The target was a peptidyl-prolyl cis-trans isomerase from Saprospirales, possibly a single domain of the full protein. Enzymes of this kind help proteins fold by speeding rotation about the peptide bond that precedes a proline.

Target sequence: MVVVDVKSEADFQAEQSQKQAEAEAEAETIRARAPQVLAAAKDMVAKYAAGELAGQVQRTGTGLGYIIEQEGSGPMPEAGRAVSVQYAGLLTDGTVFDNSFERGSPIQFPLGVGRVIPGWDEGIALLKEGGSGYLFIPHQLGYGEAGSPPVIPGNAELVFFVELIKAN

The binder was a nanobody of 118 residues, with this starting sequence: QVQLVESGGGLVQAGGSLRLSCVVSGSNLDNYIVGWYRQAPGKQRELVAAILSDGRIYYVDSVKGRFTISKDNAKKTVYLQMNSLKPEDTADYFCNLGSFLYRGDDVWGQGTQVTVSS

This is the structural model for those sequences.
């Protein structure tokens, strides 16, 4: 007689309960970081807007600005592959328009295929897994002259703190 | 797969009220900007009201004081209470889950028609 391995209803329910508990614990860990991350990002934006970072911001040929804070030790992300990113997005006046830290989860998307704003497709590709830094995104690589109502005005430069949590 | 289903539209006399509902499946609401848009025949879709992830609420000027957006995270439902309706509020109304990062299409429902007769 061939015994087929089957998962009992009780085993399945226990696995689901554990997955839920792990997800909530991870979300709390992420949210616990939010005050410090957002405060640091606002400070960086204030320095940027005041012109205090001119010698530190690198620029690419598209005009994307960046500062690498942690290079990371994992792989470089490959175009078309999924990445997992923590972020805080700010206007140059310090307004936080979105962030993953208060949400408690990273964003996941295929990199380099136009699923996100161009400044992200280019900028995230500069990090290794485990890396972090700031992206200074001119409006042409963001939301352009139209902006993104109700919070992002036209011609807005965007500043993102980003962490590449998982590549490929 | 995130899906949005709007309901609550219909024909109403000027000065009347309607409450629109949008039931979301496949996601919670915490990750999105939730909003109501409307589109009259031959016109572009316009924002009516939105709730940002941090709780800030926006209204277009033409509906301030008359419309109220709210959400119930436990029911995964977004509401639009529309009071003191005017004929110019006649439109298809769409619920939306938006993101500042995605460049492509946001998540939209099929809409619900509101007709305000004079």

The site took in strand residues of the target such as Tyr87, Phe97, Asp98 and Ile107 to Phe109, the helical Pro118 and Tyr143, and loop residues including Arg103, Gly114 to Ile117 and Ser148 to Ile152. Numbering runs sequentially along each chain, with no antibody scheme applied.

Every structure and binding effect here was computed, and none was measured. A script chose the edits, and each trial was made on and compared with the baseline, the best design up to that point. The starting nanobody could not be placed on the target with confidence.

## Trial 1: Position 101

We begin in the binder's CDR3, with Leu101 to Ile. The predicted effect was positive, and this design became the baseline.

There was now a credible complex to look at. Ile101 sat among the target's Tyr87, Ile107, Val116, Trp120 and Phe160, while its backbone hydrogen-bonded to Tyr143 and to the backbone of Ile117. Leucine is just as hydrophobic, so shape probably made the difference: isoleucine branches next to the backbone, which may have suited both the pocket and the loop's conformation.

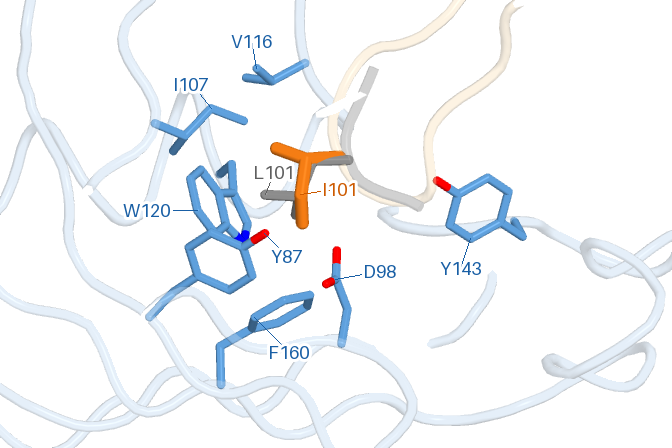
Binder Leu101 to Ile near target Tyr87, Ile107, Val116 and Trp120, with the old side chain in gray, the new one in orange and the target's residues in blue. Here and below, any dashes link polar atoms that lie close in one sampled model; the text counts only contacts that most of the models share.

## Trial 2: Position 53

Next came Ser53 to Arg, in CDR2. This design was predicted to bind far worse, and the serine stayed.

Ser53 had made a hydrogen bond to the target's Asp98. You might expect arginine to welcome an acidic partner, yet no reliable binding arrangement emerged. Perhaps this baseline could not accommodate so long a side chain there.

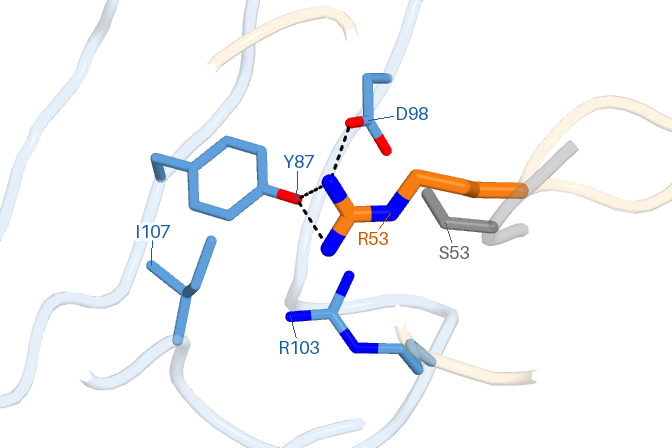
Binder Ser53 to Arg, with target Tyr87, Asp98, Arg103 and Ile107.

## Trial 3: Positions 58, 99, 100 and 101

This trial combined Tyr58 to Phe in CDR2 with Ser99 to Ala, Phe100 to Leu and Ile101 to Leu in CDR3. The predicted effect was strongly negative, and none was kept.

The binder's placement became uncertain. Tyr58 had rested against the target's Pro150 and Val151, the backbone of Ser99 had bonded to Tyr143, and Phe100 and Ile101 had supplied much of the hydrophobic contact. Undoing the first trial's edit was a natural suspect, but the blame could not be divided.

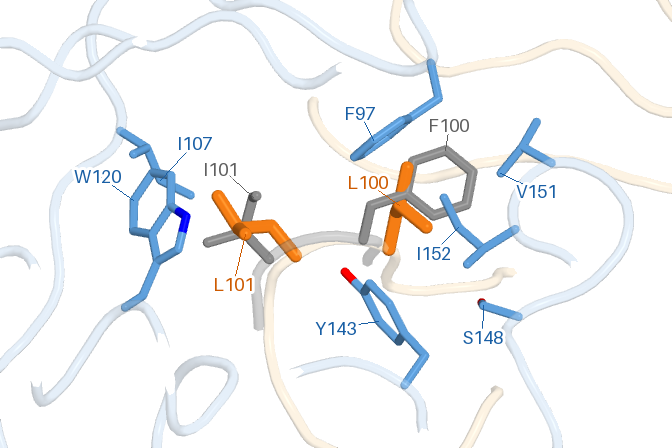
Binder Ile101 to Leu and Phe100 to Leu, with target Phe97, Ile107, Trp120, Tyr143 and Val151.

## Trial 4: Position 100

What about Phe100 to Leu on its own? It was predicted to bind worse, so the baseline held.

The phenylalanine had lain against the target's Phe97, Asp98, Ser148, Val151 and Ile152, with its backbone bonded to Tyr143. Leucine left no dependable model of the complex. At this stage, the interface may have relied on the ring's broader surface.

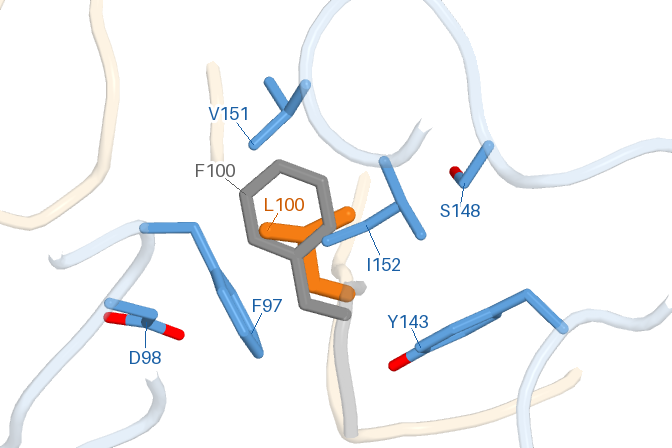
Binder Phe100 to Leu, with target Phe97, Asp98, Tyr143, Val151 and Ile152.

## Trial 5: Positions 54, 58, 101 and 103

Here the binder took Asp54 to Glu, Tyr58 to Phe, Ile101 to Val and Arg103 to Phe. Predicted binding was much worse, and all were discarded.

Again the complex could not be modelled with confidence. Asp54 had been close to the target's Asp98 and Glu102, and glutamate kept the same unfavorable charge. Valine shortened the side chain at 101, and position 58 lost its hydroxyl. The binder's Arg103 had paired backbones with the target's Arg115 and leaned on Val116 and Ile117. Any of these changes could have contributed.

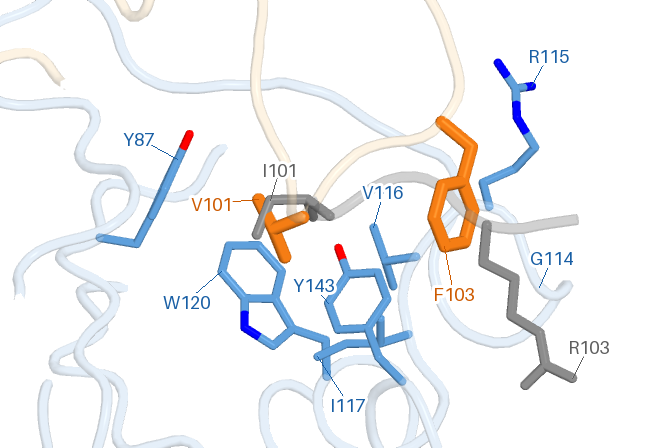
Binder Ile101 to Val and Arg103 to Phe, with target Tyr87, Arg115, Val116, Ile117 and Trp120.

## Trial 6: Position 98

We then had Gly98 to Arg, in the binder's CDR3. The predicted effect was neutral, and it was not adopted.

Glycine had made no lasting contact. Arginine reached out to hydrogen-bond with the target's Ser148 and the backbone of Pro149, and the binder's Leu52 settled against Val151. Why no gain? Possibly the bonds only repaid the cost of ordering a flexible side chain and displacing its water.

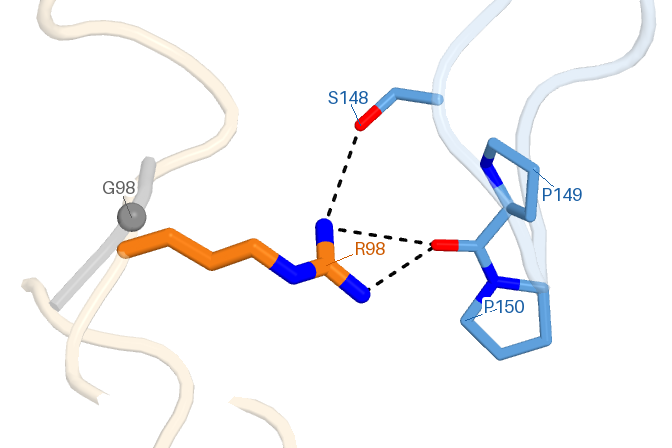
Binder Gly98 to Arg, with target Ser148, Pro149 and Pro150.

## Trial 7: Positions 52, 98, 100 and 105

Leu52 to Asp in CDR2 came together with Gly98 to Arg, Phe100 to Leu and Asp105 to Ser in CDR3. The combination was predicted to bind better, and all four edits entered the baseline.

Leu52 had only grazed the target's Val151, whereas Asp52 lay against both Pro150 and Val151. Arg98 made the bonds we just saw. Leu100 gave up Ser148 and Ile152, but kept Phe97, Asp98 and Val151 and added contact with Tyr143 to its backbone bond. Position 105 still only brushed Arg115.

Elsewhere, the binder's Tyr102 met Phe109, and Asp54 no longer sat near the target's Asp98, although Ile101 lost its Val116 contact and its bond to Ile117. No single edit could take the credit. Notice that one had been neutral alone and another harmful, so their effects seemed to depend on their company.

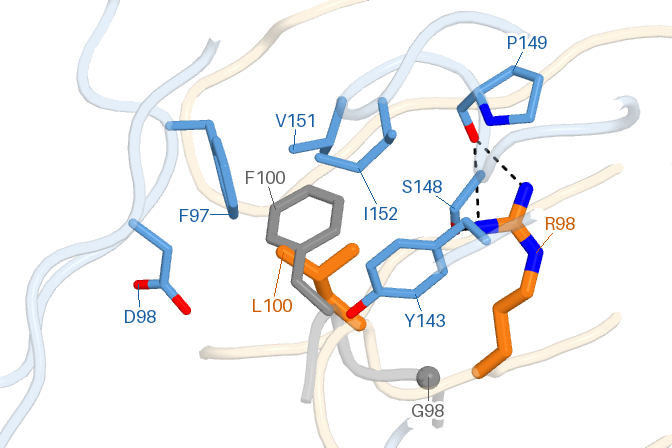
Binder Phe100 to Leu and Gly98 to Arg, with target Phe97, Tyr143, Ser148, Pro149 and Val151.

## Trial 8: Position 102

With Tyr102 to Phe, in CDR3, predicted binding was essentially unchanged. The baseline kept its tyrosine.

Removing the hydroxyl cost a hydrogen bond to the backbone of the target's Gln108. The ring stayed against Phe109 and Arg115 and also reached Val116, while the binder's Asp54 returned to the vicinity of the target's Asp98. The ring appeared to be enough here.

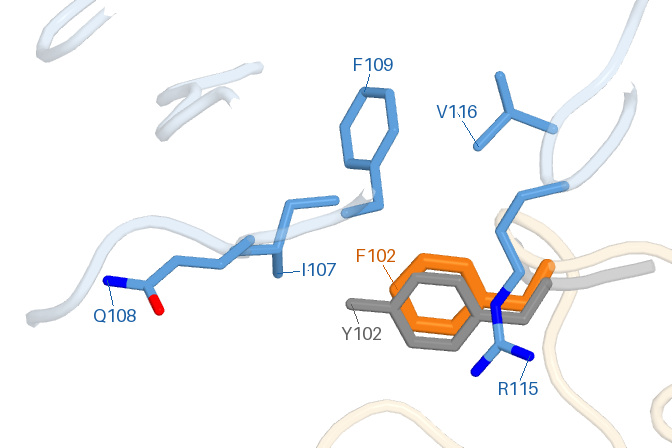
Binder Tyr102 to Phe, with target Gln108, Phe109, Arg115 and Val116.

## Trial 9: Position 100

The edit here was Leu100 to Trp. It was predicted to bind about as well as the baseline, and was not carried forward.

Tryptophan kept most of leucine's contacts, spread across the target's Ser148, Pro149, Pro150 and Ile152, and hydrogen-bonded to the backbone of Phe97. So there was room for a large ring, but the extra contact brought no predicted benefit.

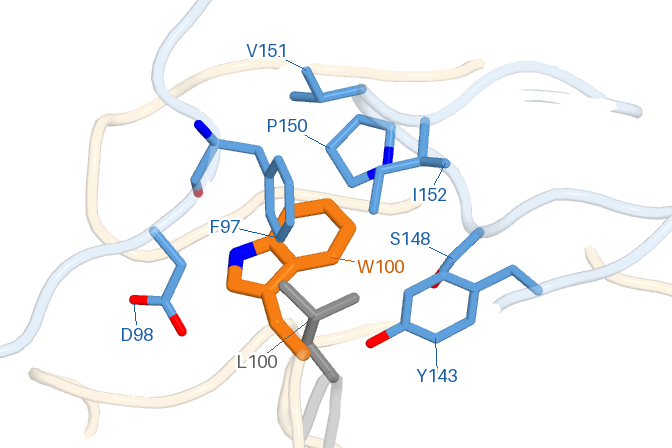
Binder Leu100 to Trp, with target Phe97, Asp98, Pro150, Val151 and Ile152.

## Trial 10: Position 53

Ser53 to Arg was tried again, on the current baseline. The predicted effect was positive, and the arginine was kept.

In this background, Ser53 had no stable partner. Arg53 formed a salt bridge with the target's Asp98, despite coming near the target's positively charged Arg103. Compare trial 2, where the same edit replaced a serine that was already hydrogen-bonded. The intervening edits may have shifted CDR2 enough to let the longer side chain fit.

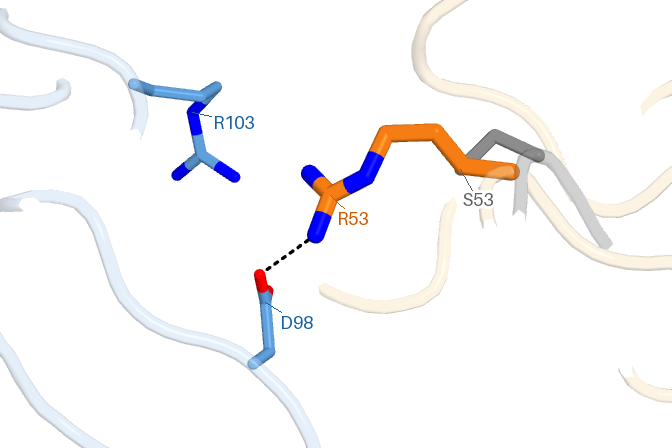
Binder Ser53 to Arg, with target Asp98 and Arg103.

## Trial 11: Position 57

Staying in CDR2, we had Ile57 to Thr. The result was predicted to bind far worse, and was set aside.

Ile57 had only skimmed the target's Pro150, and threonine made no regular contact. The larger changes were elsewhere in the binder: Leu47 left Pro149, Asp52 left Pro150, and Arg56 lost its bond to the backbone of Phe97. New contacts, from Asn31 to the target's Arg103 and from Ala50 to Pro150, did not compensate. Isoleucine may have been supporting the shape of CDR2.

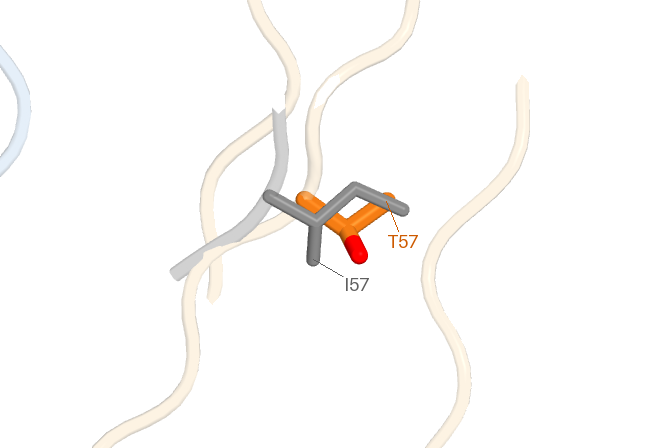
Binder Ile57 to Thr, with the old binder laid onto the new pose and no target residue close enough to be drawn.

## Trial 12: Positions 31, 33, 52 and 56

This trial joined Asn31 to Arg and Ile33 to Val in CDR1 with Asp52 to Leu and Arg56 to Ser in CDR2. Their predicted effect was sharply negative, leaving the baseline as it was.

Position 31 remained marginal, and Val33 still touched the target's Val151. Leu52 kept Val151 but lost Pro150. Ser56 lost both the arginine's bond to the Phe97 backbone and its contact with Pro150, and the binder's Leu47 and Tyr58 came away from Pro149. The hold on this proline-rich loop seemed to loosen, though no edit was isolated.

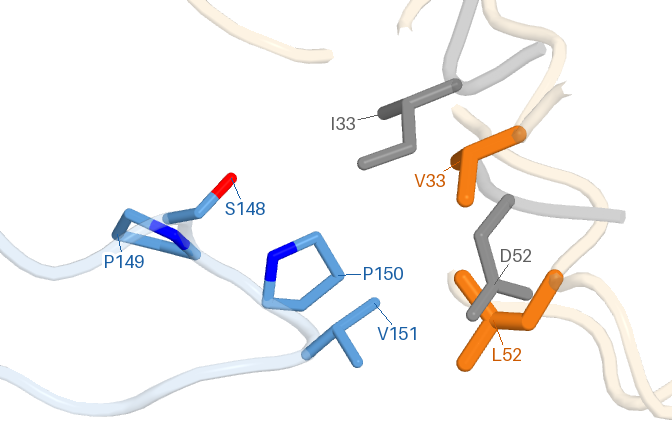
Binder Asp52 to Leu and Ile33 to Val, with target Ser148, Pro149, Pro150 and Val151.

## Trial 13: Position 33

Ile33 to Val was then made alone. It was predicted to bind much worse, so isoleucine remained.

Ile33 had pressed against the target's Val151, while valine, one carbon smaller, only brushed Pro149 and Pro150. The binder's Asp52 also lost Val151, and Leu100 lost its side-chain contact with Tyr143. Since valine did reach Val151 in the previous trial, that contact was probably not the whole story. Isoleucine's bulk may also have helped seat its neighbors.

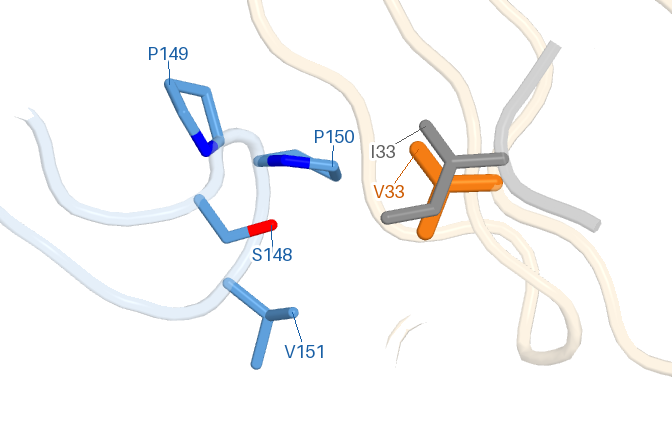
Binder Ile33 to Val, with target Ser148, Pro149, Pro150 and Val151.

## Trial 14: Position 56

For Arg56 to Thr, in CDR2, the predicted effect was heavily negative. The edit was dropped.

Arginine had bridged the target's Phe97 backbone and Pro150, and threonine engaged neither. The binder's Asp52 lost Pro150 and Val151, and Leu47 slid from Pro149 to Pro150. Ile101 gained Trp120 and Phe160, without rescuing the design. Like serine earlier, threonine was probably too short to span the gap.

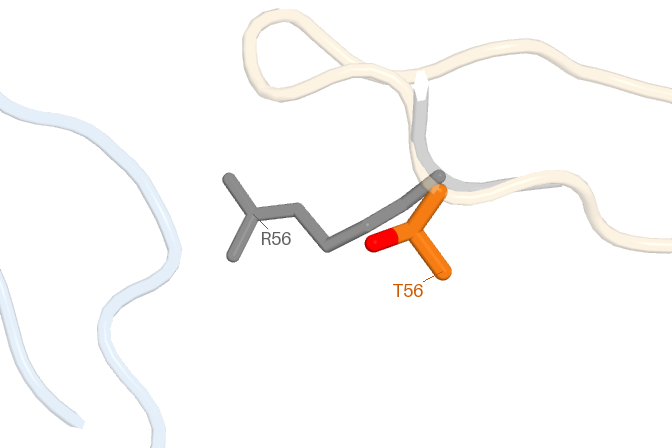
Binder Arg56 to Thr, with the old binder laid onto the new pose and no target residue near enough to be drawn.

## Trial 15: Positions 33, 58, 100 and 101

The edits were Ile33 to Met, Tyr58 to Arg, Leu100 to Gly and Ile101 to Thr. Together they were predicted to bind far worse, and none was retained.

No trustworthy placement remained. Each original residue had made nonpolar contact with the target: Ile33 with Val151, Tyr58 with Pro149 and Pro150, Leu100 with Phe97, Tyr143 and Val151, and Ile101 with Tyr87. Removing a side chain and adding polar groups across this surface plausibly undid the fit, though the individual costs were unknown.

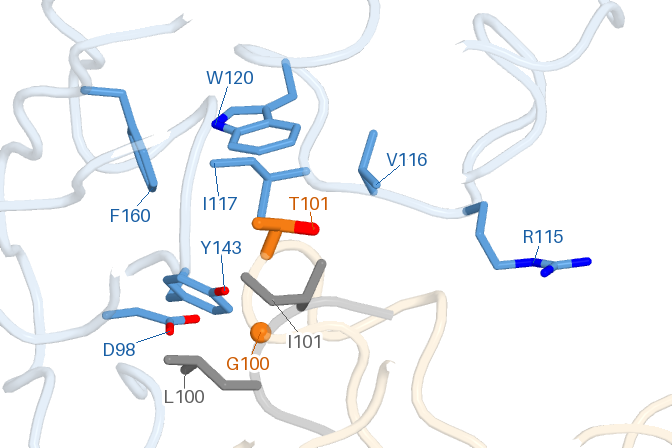
Binder Ile101 to Thr and Leu100 to Gly, with target Asp98, Val116, Ile117, Trp120 and Tyr143.

## Trial 16: Position 54

Here we had Asp54 to Gly, in CDR2. Predicted binding became much worse, and the aspartate stayed.

Neither residue made a persistent contact with the target, so direct contacts did not explain the result. But the binder's Leu47 left Pro149, Asp52 left Pro150, and Arg56 lost its backbone partner at Phe97, just as in trial 11. Glycine's flexibility may have unsettled the loop.

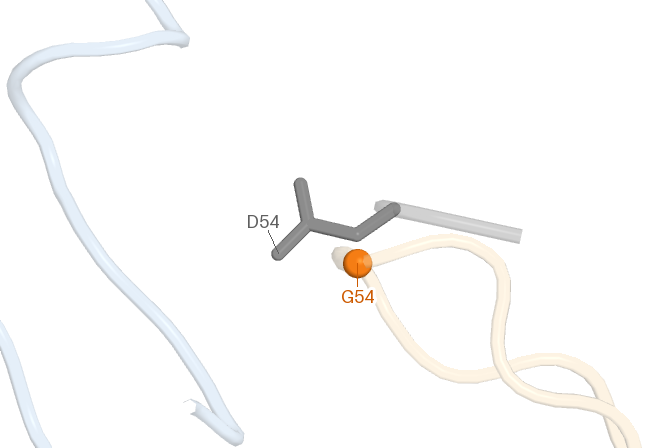
Binder Asp54 to Gly, with the old binder laid onto the new pose and no target residue within drawing range.

## What the target wants from a binder

The best design overall came from trial 10. It carried Leu52 to Asp, Ser53 to Arg, Gly98 to Arg, Phe100 to Leu, Leu101 to Ile and Asp105 to Ser. It was predicted to bind far better than the start, with a confidently modelled interface.

Final sequence: QVQLVESGGGLVQAGGSLRLSCVVSGSNLDNYIVGWYRQAPGKQRELVAAIDRDGRIYYVDSVKGRFTISKDNAKKTVYLQMNSLKPEDTADYFCNLRSLIYRGSDVWGQGTQVTVSS

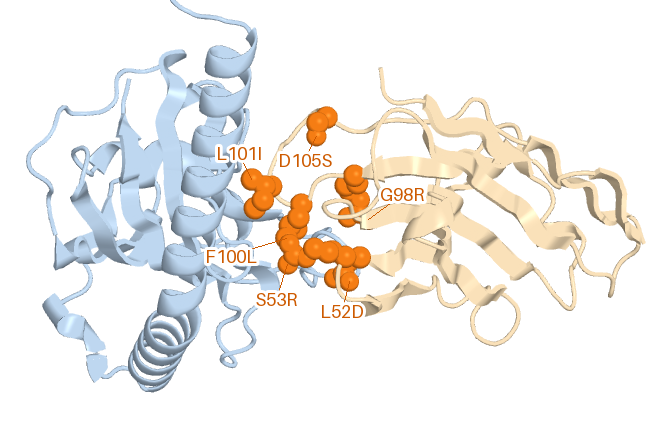
The whole final complex, with the target in pale blue, the binder in pale orange and the side chains that differ from the start as orange spheres.

So what did the predictions favor? In CDR3, they favored isoleucine at 101, against the target's Tyr87, and a substantial hydrophobic side chain at 100, beside Phe97 and Val151. Leucine and tryptophan served equally there once the surrounding edits were in place. Either tyrosine or phenylalanine suited 102, against Phe109 and Arg115. The binder's Arg103 paired backbones with Arg115, and its Arg98 bonded to Ser148 and Pro149, though that edit gave no gain alone.

They also favored a close fit around the target's Pro149 to Val151, supplied by the binder's Ile33, framework Leu47, Asp52, Arg56 and Tyr58. Long, positively charged side chains suited CDR2, with Arg56 reaching the Phe97 backbone and Arg53 pairing with the target's Asp98, the latter only in the later background.

The predictions argued against shortening Ile33 or Arg56, and against stripping hydrophobic surface from several contact positions at once. They also favored keeping Ile57 and Asp54, which made little or no contact themselves but appeared to hold CDR2 in the shape this target preferred.